# Mutating a nanobody against a Desulfuromonas DUF493 protein

The target was a DUF493 domain-containing protein from an unclassified Desulfuromonas.

Target sequence: MMSKGDELLDFPCDYMFKAVGPAAIDEQFQQRVIAAVRRVVDVPVDGVKLRESSGKAYLAVTVLVRLVNRDQLERIYAELRGLEGLKFLL

Starting nanobody, numbered sequentially along the chain: QVQLQESGGGLVQAGGSLRLSCAASGYTSGIINTGWYRQAPGKEREFVAAINFLGLTMYADSVKGRFTISRDNAKNTVYLQMNSLKPEDTAVYYCAAELISRPGIEYWGQGTQVTVSS

Co-folded model of the target and the binder:
Amino acid sequence: MMSKGDELLDFPCDYMFKAVGPAAIDEQFQQRVIAAVRRVVDVPVDGVKLRESSGKAYLAVTVLVRLVNRDQLERIYAELRGLEGLKFLL
Amino acid sequence: QVQLQESGGGLVQAGGSLRLSCAASGYTSGIINTGWYRQAPGKEREFVAAINFLGLTMYADSVKGRFTISRDNAKNTVYLQMNSLKPEDTAVYYCAAELISRPGIEYWGQGTQVTVSS
Repeated sequence: MMSKGDELLDFPCDYMFKAVGPAAIDEQFQQRVIAAVRRVVDVPVDGVKLRESSGKAYLAVTVLVRLVNRDQLERIYAELRGLEGLKFLL
Repeated sequence: QVQLQESGGGLVQAGGSLRLSCAASGYTSGIINTGWYRQAPGKEREFVAAINFLGLTMYADSVKGRFTISRDNAKNTVYLQMNSLKPEDTAVYYCAAELISRPGIEYWGQGTQVTVSS
């Protein structure tokens, strides 16, 4: 069952995804996150924020997008859950 | 601006329980993520648990099965139920919120002390 939060969204809306994974020198995790979201919706350059966690072991990738329907929300979560290296997803 | 205030900390024996509260006030309508972090003396602050606008939750491996995060929207309050407490859980616990309008920026409370005696 989807969370009760499903019924709180009024589309179209802005929505923020936050994915945490390895902070690699080659930036592969952040590119995988961006590409996954872009398979579903446009991701503007200024809609992506990066923050390294303590010791530079992890990277939090925040992606702000415009969603026009629930299908986009669900497809983006499905794409992100499958990413190699994903530690946390909000 | 948003202000966060933690409460519910205290002294408890190992195996006991505490419930922490994180009450939000001010500009609360834009909060999309709320989380709990903890810091023991001489250690780095570490992630404990988080809940997002949709009610999705995540937990650090060290607390899974023992801690539960929840939210009461009517009170603008996020809770951390801590069961089966261990001396290793001793720390100052902080809540932090992230606003949709300020991605990557976290707003922090002042912290509440949790002490677990053996």

Every structure and outcome here was computed, and none was measured in an assay.

## 1. N52W

The binder bearing N52W was predicted to engage the target far less tightly than the starting design, which served as the reference. In the binder's CDR2, Asn52 had hydrogen-bonded to target Tyr77 and rested against target Leu90. With tryptophan there, the nanobody could not be placed reliably. The large indole probably neither fitted the space nor reproduced the small amide's hydrogen bond, and the mutation was dropped.

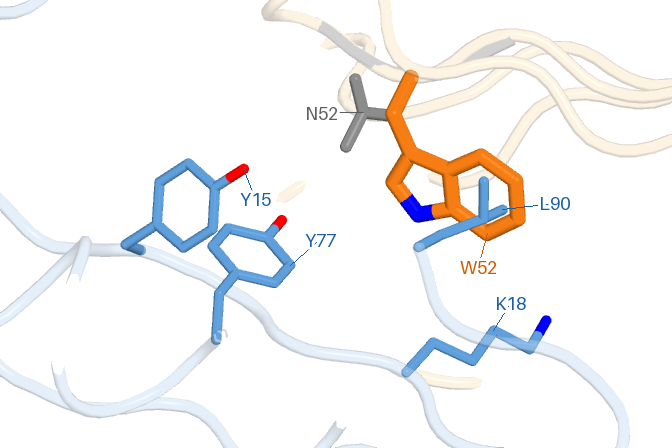
N52W laid onto the reference pose, with the old side chain gray, the new one orange, and target Tyr15, Lys18, Tyr77 and Leu90 blue. Only one of the repeated predictions is pictured each time, with dashes for its possible hydrogen bonds; a bond that most other predictions lack is treated as absent in the text.

## 2. F53M/L54T

The F53M/L54T variant engaged the target less strongly than the reference in the prediction, and was set aside. In CDR2, Phe53 had lain against target Leu8 and Leu9, and binder Leu54 against target Tyr77. The candidate's binding mode was uncertain. A short, polar threonine may cover an aromatic ring poorly, but its effect could not be separated from that of the flexible methionine.

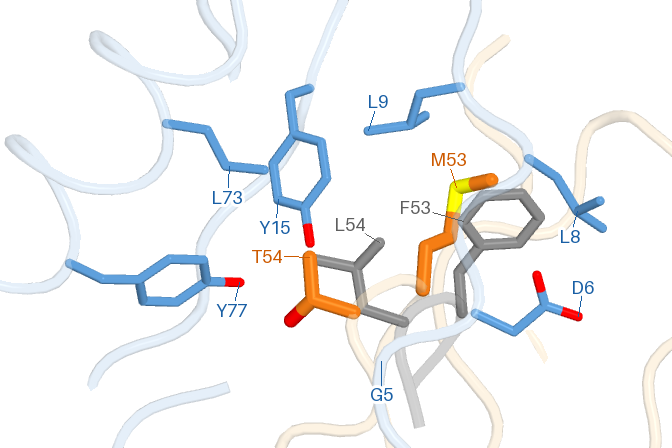
F53M/L54T with nearby target residues, including Leu8, Leu9, Tyr15 and Tyr77.

## 3. G30F/F53L

Engineered into the reference, G30F/F53L tightened predicted binding. Position 30, in CDR1, made no lasting target contact as either glycine or phenylalanine. Binder Phe53 had touched target Leu8 and Leu9, whereas Leu53 touched Leu9, and Ile100 in CDR3 gained a contact with target Asp14. Leucine may have fitted the aliphatic patch more comfortably than a broad ring, although this candidate alone could not apportion the credit. Both mutations were carried forward in the new reference.

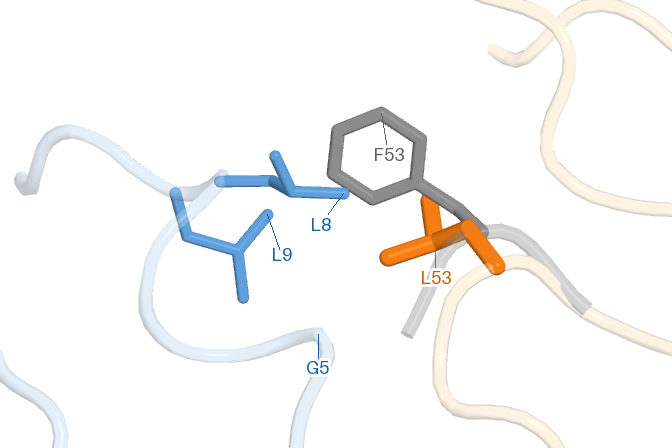
F53L beside target Gly5, Leu8 and Leu9.

## 4. L54Y/M58I

The modelled complex with the binder bearing L54Y/M58I was much looser than with the reference, so neither mutation was kept. Both sites lay in CDR2: Leu54 had contacted target Met2, Gly5, Tyr15 and Tyr77, while binder Met58 had spread across target Val20, Phe88 and Leu90. No dependable arrangement emerged for the candidate. Tyrosine adds bulk and a hydroxyl, and isoleucine replaces a long, pliable chain with a branched one, so either could have spoiled a close hydrophobic fit.

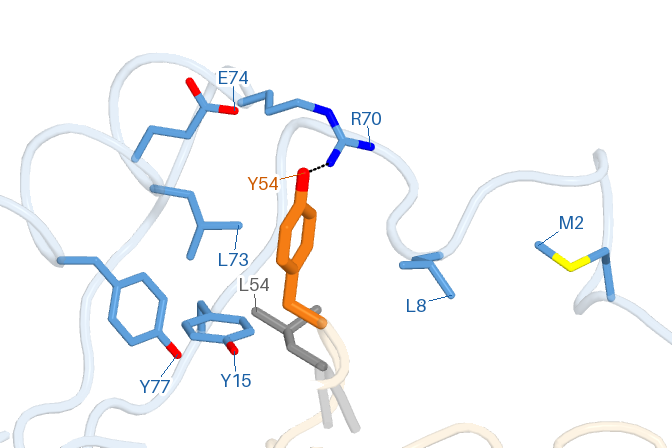
L54Y among target residues including Met2, Tyr15, Leu73 and Tyr77.

## 5. L54W

On this prediction, L54W made binding weaker. Binder Trp54 kept the contact with target Tyr77, but exchanged target Met2, Gly5 and Tyr15 for Leu9, Leu73 and a hydrogen bond to Asp6. Elsewhere, binder Asn33 and Ala50 settled against target Leu90 and binder Phe47 against target Phe88, while binder Pro103 left target Leu64.

New contacts evidently did not guarantee a better interface. Accommodating the indole may have cost more than they repaid, and Leu54 stayed.

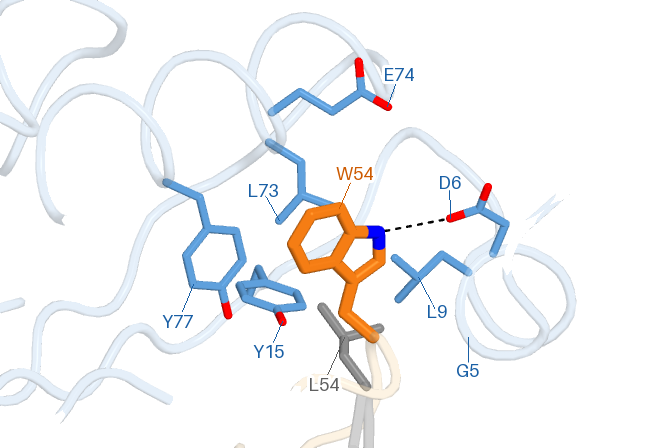
L54W with target residues including Asp6, Leu9, Leu73 and Tyr77.

## 6. P103G

P103G was computed to be strongly affinity-reducing and was discarded. In CDR3, Pro103 had leaned on target Leu64, whereas glycine found no stable partner. The nanobody shifted: its Leu54 reached target Leu73, its Leu56 lost target Leu90, and its Glu106 lost a salt bridge to target Arg51. Glycine gives a backbone unusual freedom, so a looser loop may have mattered more than any one missing contact.

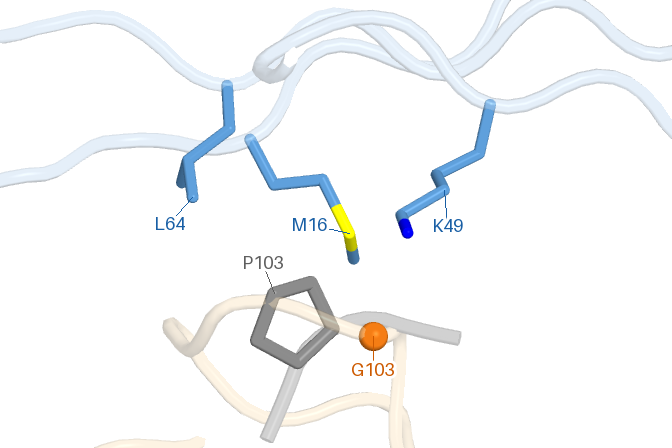
P103G with target Met16, Lys49 and Leu64.

## 7. L53F/I100R

The binder bearing L53F/I100R was expected to hold the target far less tightly than the reference, which was retained. Binder Leu53 had touched target Leu9, and Ile100 in CDR3 had sat against target Asp14 and Tyr15. Arginine near an aspartate might look attractive, but the candidate gave no trustworthy structure in which to check for a salt bridge. Losing isoleucine's compact, nonpolar surface may have hurt, as may the returning phenylalanine.

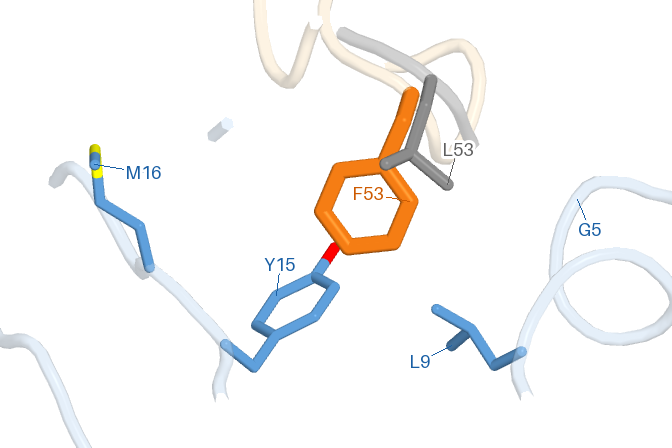
L53F laid onto the reference pose, near target Gly5, Leu9, Tyr15 and Met16.

## 8. I32L

As modelled, the I32L variant engaged the target much less strongly than the reference did. This CDR1 position contacted target Tyr15 and Met16 both before and after, but the nanobody's placement changed. The partners alone did not explain the loss. Isoleucine branches closer to the backbone than leucine, and that shape perhaps helped seat the loop on the target's strand. Ile32 was kept.

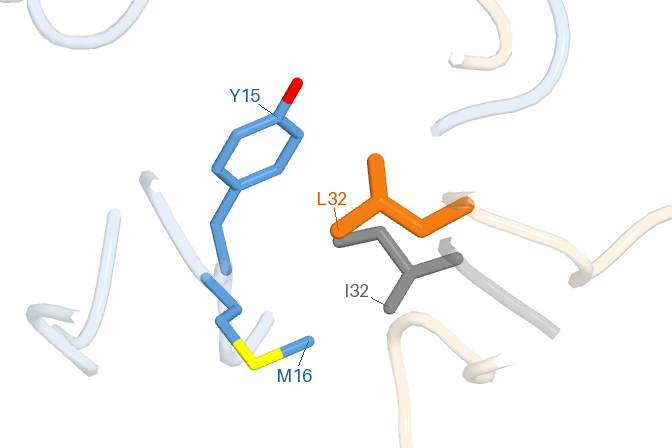
I32L beside target Tyr15 and Met16.

## 9. L53F

Introduced alone into the reference, L53F loosened predicted binding. Binder Phe53 retained leucine's contact with target Leu9 and added target Tyr15, so the ring's drawback was presumably one of fit. Because this reversal left binder Phe30 in place, it isolated position 53 and supported a contribution from leucine to the gain in candidate 3. Leu53 remained.

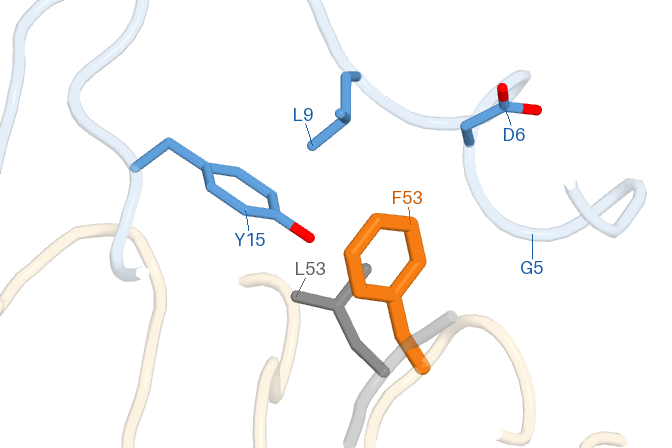
L53F with target Gly5, Asp6, Leu9 and Tyr15.

## 10. A50D/L56I

The complex formed with A50D/L56I was predicted to be far looser than with the reference, and the pair was dropped. In CDR2, Ala50 had only grazed target Leu90, while binder Leu56 had nestled against target Tyr77 and Leu90. The candidate's position on the target was unresolved. Aspartate may have brought a poorly solvated charge beside the target's terminal leucine, and isoleucine's different branching may have disturbed the neighbouring packing.

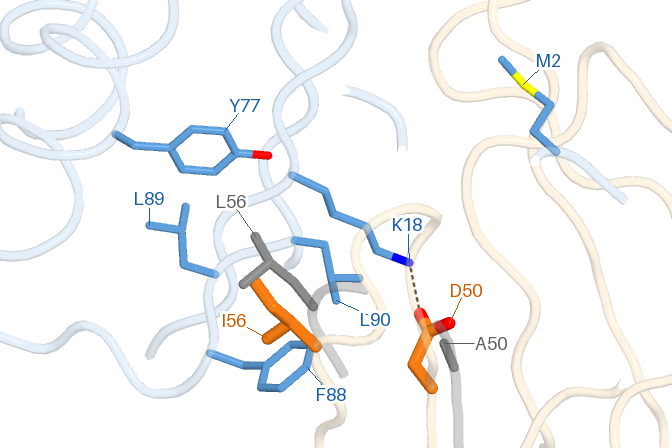
A50D/L56I with target residues including Lys18, Tyr77, Phe88 and Leu90.

## 11. N52M/E106D

By this calculation, N52M/E106D made binding much weaker, and the reference stood. Binder Asn52 had hydrogen-bonded to target Tyr77 and touched target Leu90, while Glu106 in CDR3 had paired with target Arg51. The new contacts could not be assigned reliably. Methionine lacks asparagine's hydrogen-bonding amide, whereas aspartate keeps glutamate's charge on a shorter arm. Given the N52W result, position 52 was a plausible cause, though it was not isolated here.

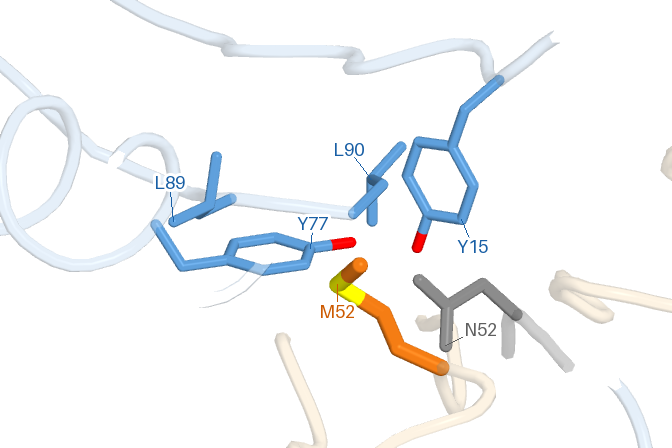
N52M with target Tyr15, Tyr77, Leu89 and Leu90.

## 12. N52Y/L53F

The prediction classed N52Y/L53F as strongly affinity-reducing, and it was not adopted. Binder Asn52 had engaged target Tyr77 and Leu90, and binder Leu53 target Leu9, but with two rings in their place no convincing complex formed. L53F had been less damaging alone, which suggested that tyrosine added a penalty of its own. Its hydroxyl can hydrogen-bond, but probably lay too far from the backbone to stand in for asparagine.

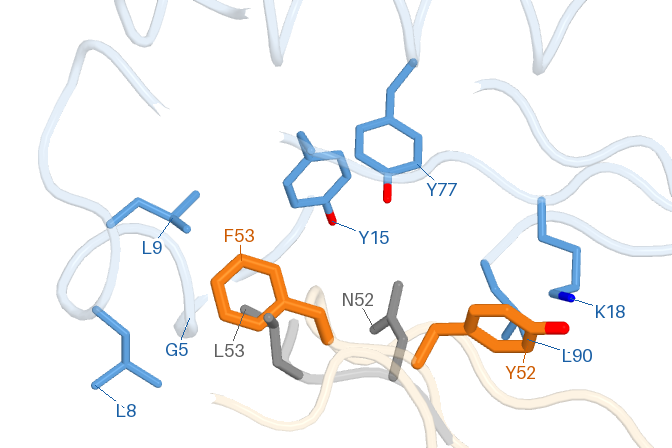
N52Y/L53F laid onto the reference pose, with target residues including Leu8, Leu9, Tyr77 and Leu90.

## 13. P103F

The binder bearing P103F was predicted to engage the target far more tightly than the reference. Pro103 in CDR3 had contacted target Leu64, yet the phenylalanine made no persistent contact with the target, so the contacts did not explain the gain. One possibility is that the ring favored a useful loop conformation that glycine could not maintain. This candidate became the reference, now carrying G30F/F53L/P103F.

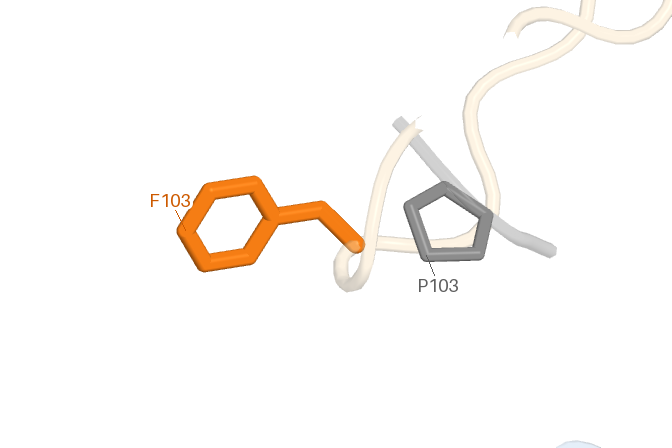
P103F with the earlier binder laid onto the new pose and no target residue close enough to be drawn.

## 14. N33Y/E98Q

The N33Y/E98Q variant bound much less strongly than the new reference in the model, and was set aside. Asn33 in CDR1 had merely brushed target Lys18 and Leu90. Its tyrosine replacement pressed against both and against target Met16, and hydrogen-bonded to the backbone of target Met16 and Lys18. Meanwhile, replacing Glu98 in CDR3 with glutamine traded a salt bridge to target Lys18 for contact with target Met16.

The lost charge pair may have outweighed the new hydrogen bonds, or the tyrosine may have crowded the strand. Neither mutation was tried alone.

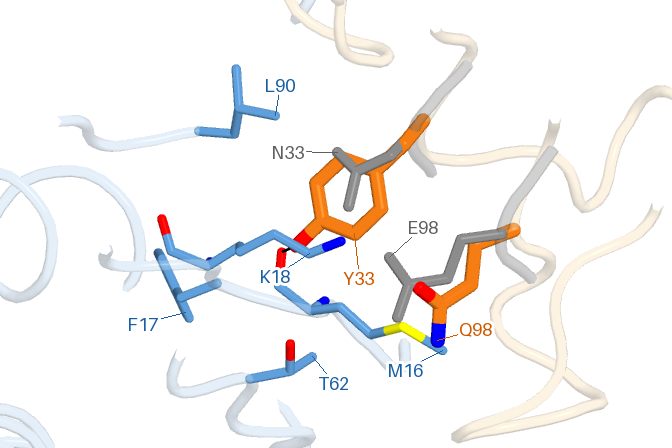
N33Y/E98Q with target Met16, Phe17, Lys18, Thr62 and Leu90.

## 15. L54I

Built into the reference, L54I greatly loosened computed binding. Binder Leu54 had contacted target Tyr15 and Tyr77, but isoleucine kept only the latter. The nanobody also moved, its Met58 gaining target Leu89 as its Leu56 lost target Leu90. The two side chains match in size and are similarly hydrophobic, so the likely problem was branching next to the backbone. Leucine was retained.

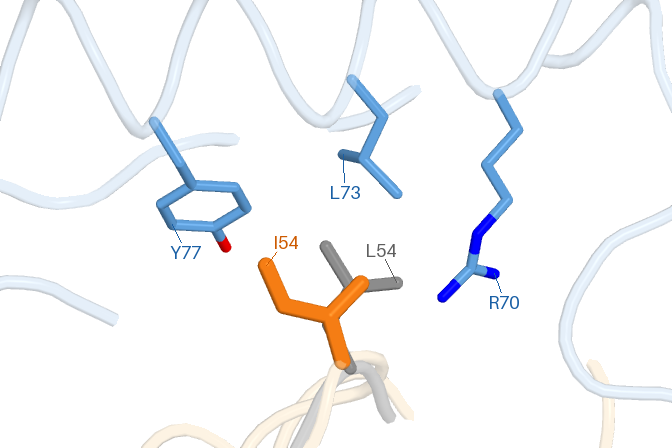
L54I with the earlier binder laid onto the new pose, near target Arg70, Leu73 and Tyr77.

## 16. L54T

The complex with the binder bearing L54T was expected to be far looser than with the reference, and the mutation was rejected. Leucine at this CDR2 site had spanned target Tyr15 and Tyr77, whereas the threonine candidate could not be positioned with any certainty. Threonine shares isoleucine's early branch and is also shorter and more polar, which probably left it ill suited to covering those rings.

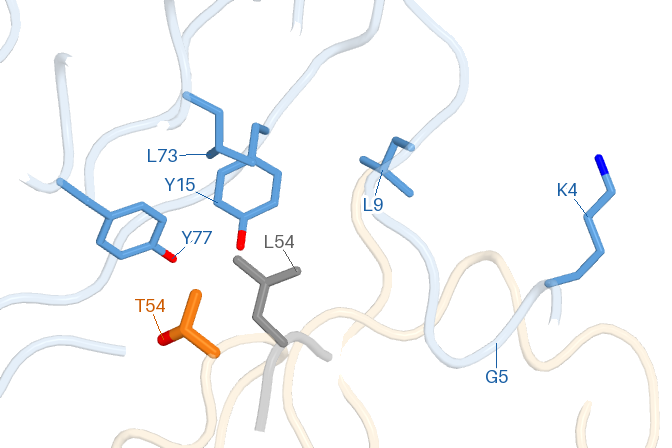
L54T with target residues including Leu9, Tyr15, Leu73 and Tyr77.

## 17. E106Q

On this prediction, E106Q left binding about the same. Glu106 in CDR3 had formed a salt bridge with target Arg51, and the neutral glutamine held no regular target contact. The bridge apparently contributed little, as can happen when water solvates two charges about as well as they satisfy each other. With no clear gain, the reference kept Glu106.

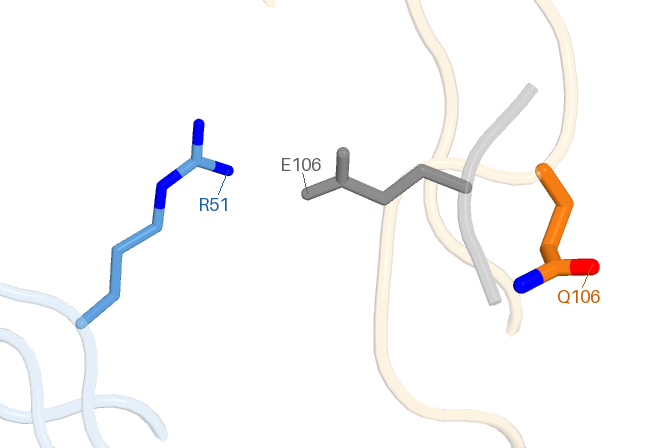
E106Q with target Arg51.

## 18. L56V

L56V was modelled as affinity-reducing and was not carried forward. Leu56 in CDR2 had rested on target Tyr77 and Leu90, whereas valine lost the tyrosine and only skimmed target Leu89 and Leu90. Binder Leu54 picked up target Leu9, evidently without making up the difference. Valine, one carbon smaller, probably lacked the reach this site needed.

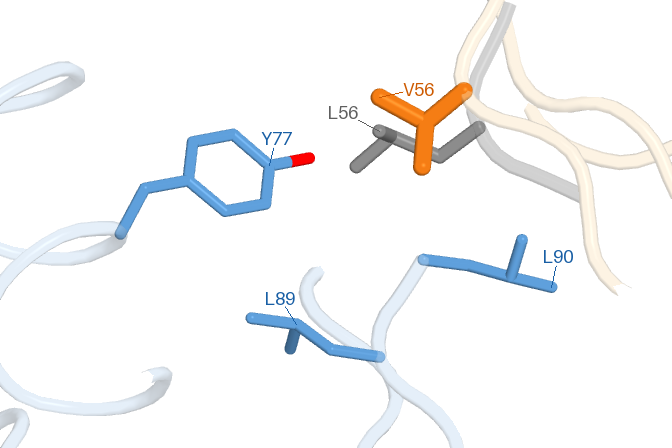
L56V with target Tyr77, Leu89 and Leu90.

## The final design

The best design was candidate 13, carrying G30F/F53L/P103F. It was predicted to bind far more strongly than the starting nanobody, and its interface was modelled with confidence.

Final sequence: QVQLQESGGGLVQAGGSLRLSCAASGYTSFIINTGWYRQAPGKEREFVAAINLLGLTMYADSVKGRFTISRDNAKNTVYLQMNSLKPEDTAVYYCAAELISRFGIEYWGQGTQVTVSS

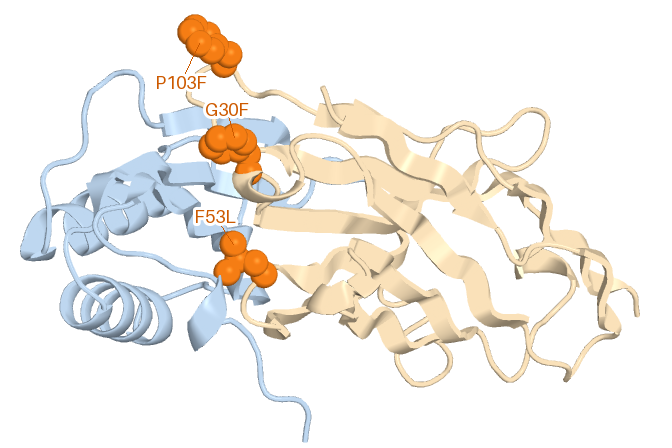
The whole final complex, with the target pale blue, the binder pale orange and the side chains changed by G30F/F53L/P103F as orange spheres.

## What this target wants from a binder

The predictions favored a closely fitted, largely aliphatic CDR2. Binder Leu53 met target Leu8 and Leu9, binder Leu54 spanned target Tyr15 and Tyr77, and binder Leu56 bridged target Tyr77 and Leu90. Leucine was preferred to phenylalanine at 53, to tryptophan, isoleucine and threonine at 54, and to valine at 56. Binder Met58 extended this surface over target Val20, Phe88 and Leu90. Within it, the binder's small, polar Asn52 hydrogen-bonded to target Tyr77, and every candidate that enlarged it fared far worse.

Along the target's strand, the models favored isoleucine over leucine at binder position 32, against target Tyr15 and Met16. Binder Ile100, on target Asp14 and Tyr15, and binder Glu98, paired with target Lys18, also looked worth keeping, although they, like Met58, were changed only alongside other residues. The charge on binder Glu106 appeared dispensable, and the salt bridge from framework Asp61 to target Lys87 went untested. At binder position 103, phenylalanine was strongly favored and glycine strongly disfavored, possibly through loop shape. Any benefit from binder Phe30 remained unestablished.

Overall, the predictions argued against adding bulk at binder positions 52 to 54, shortening the leucines on target Tyr77, or treating leucine and isoleucine as interchangeable. Side-chain shape appeared to matter more than extra contacts.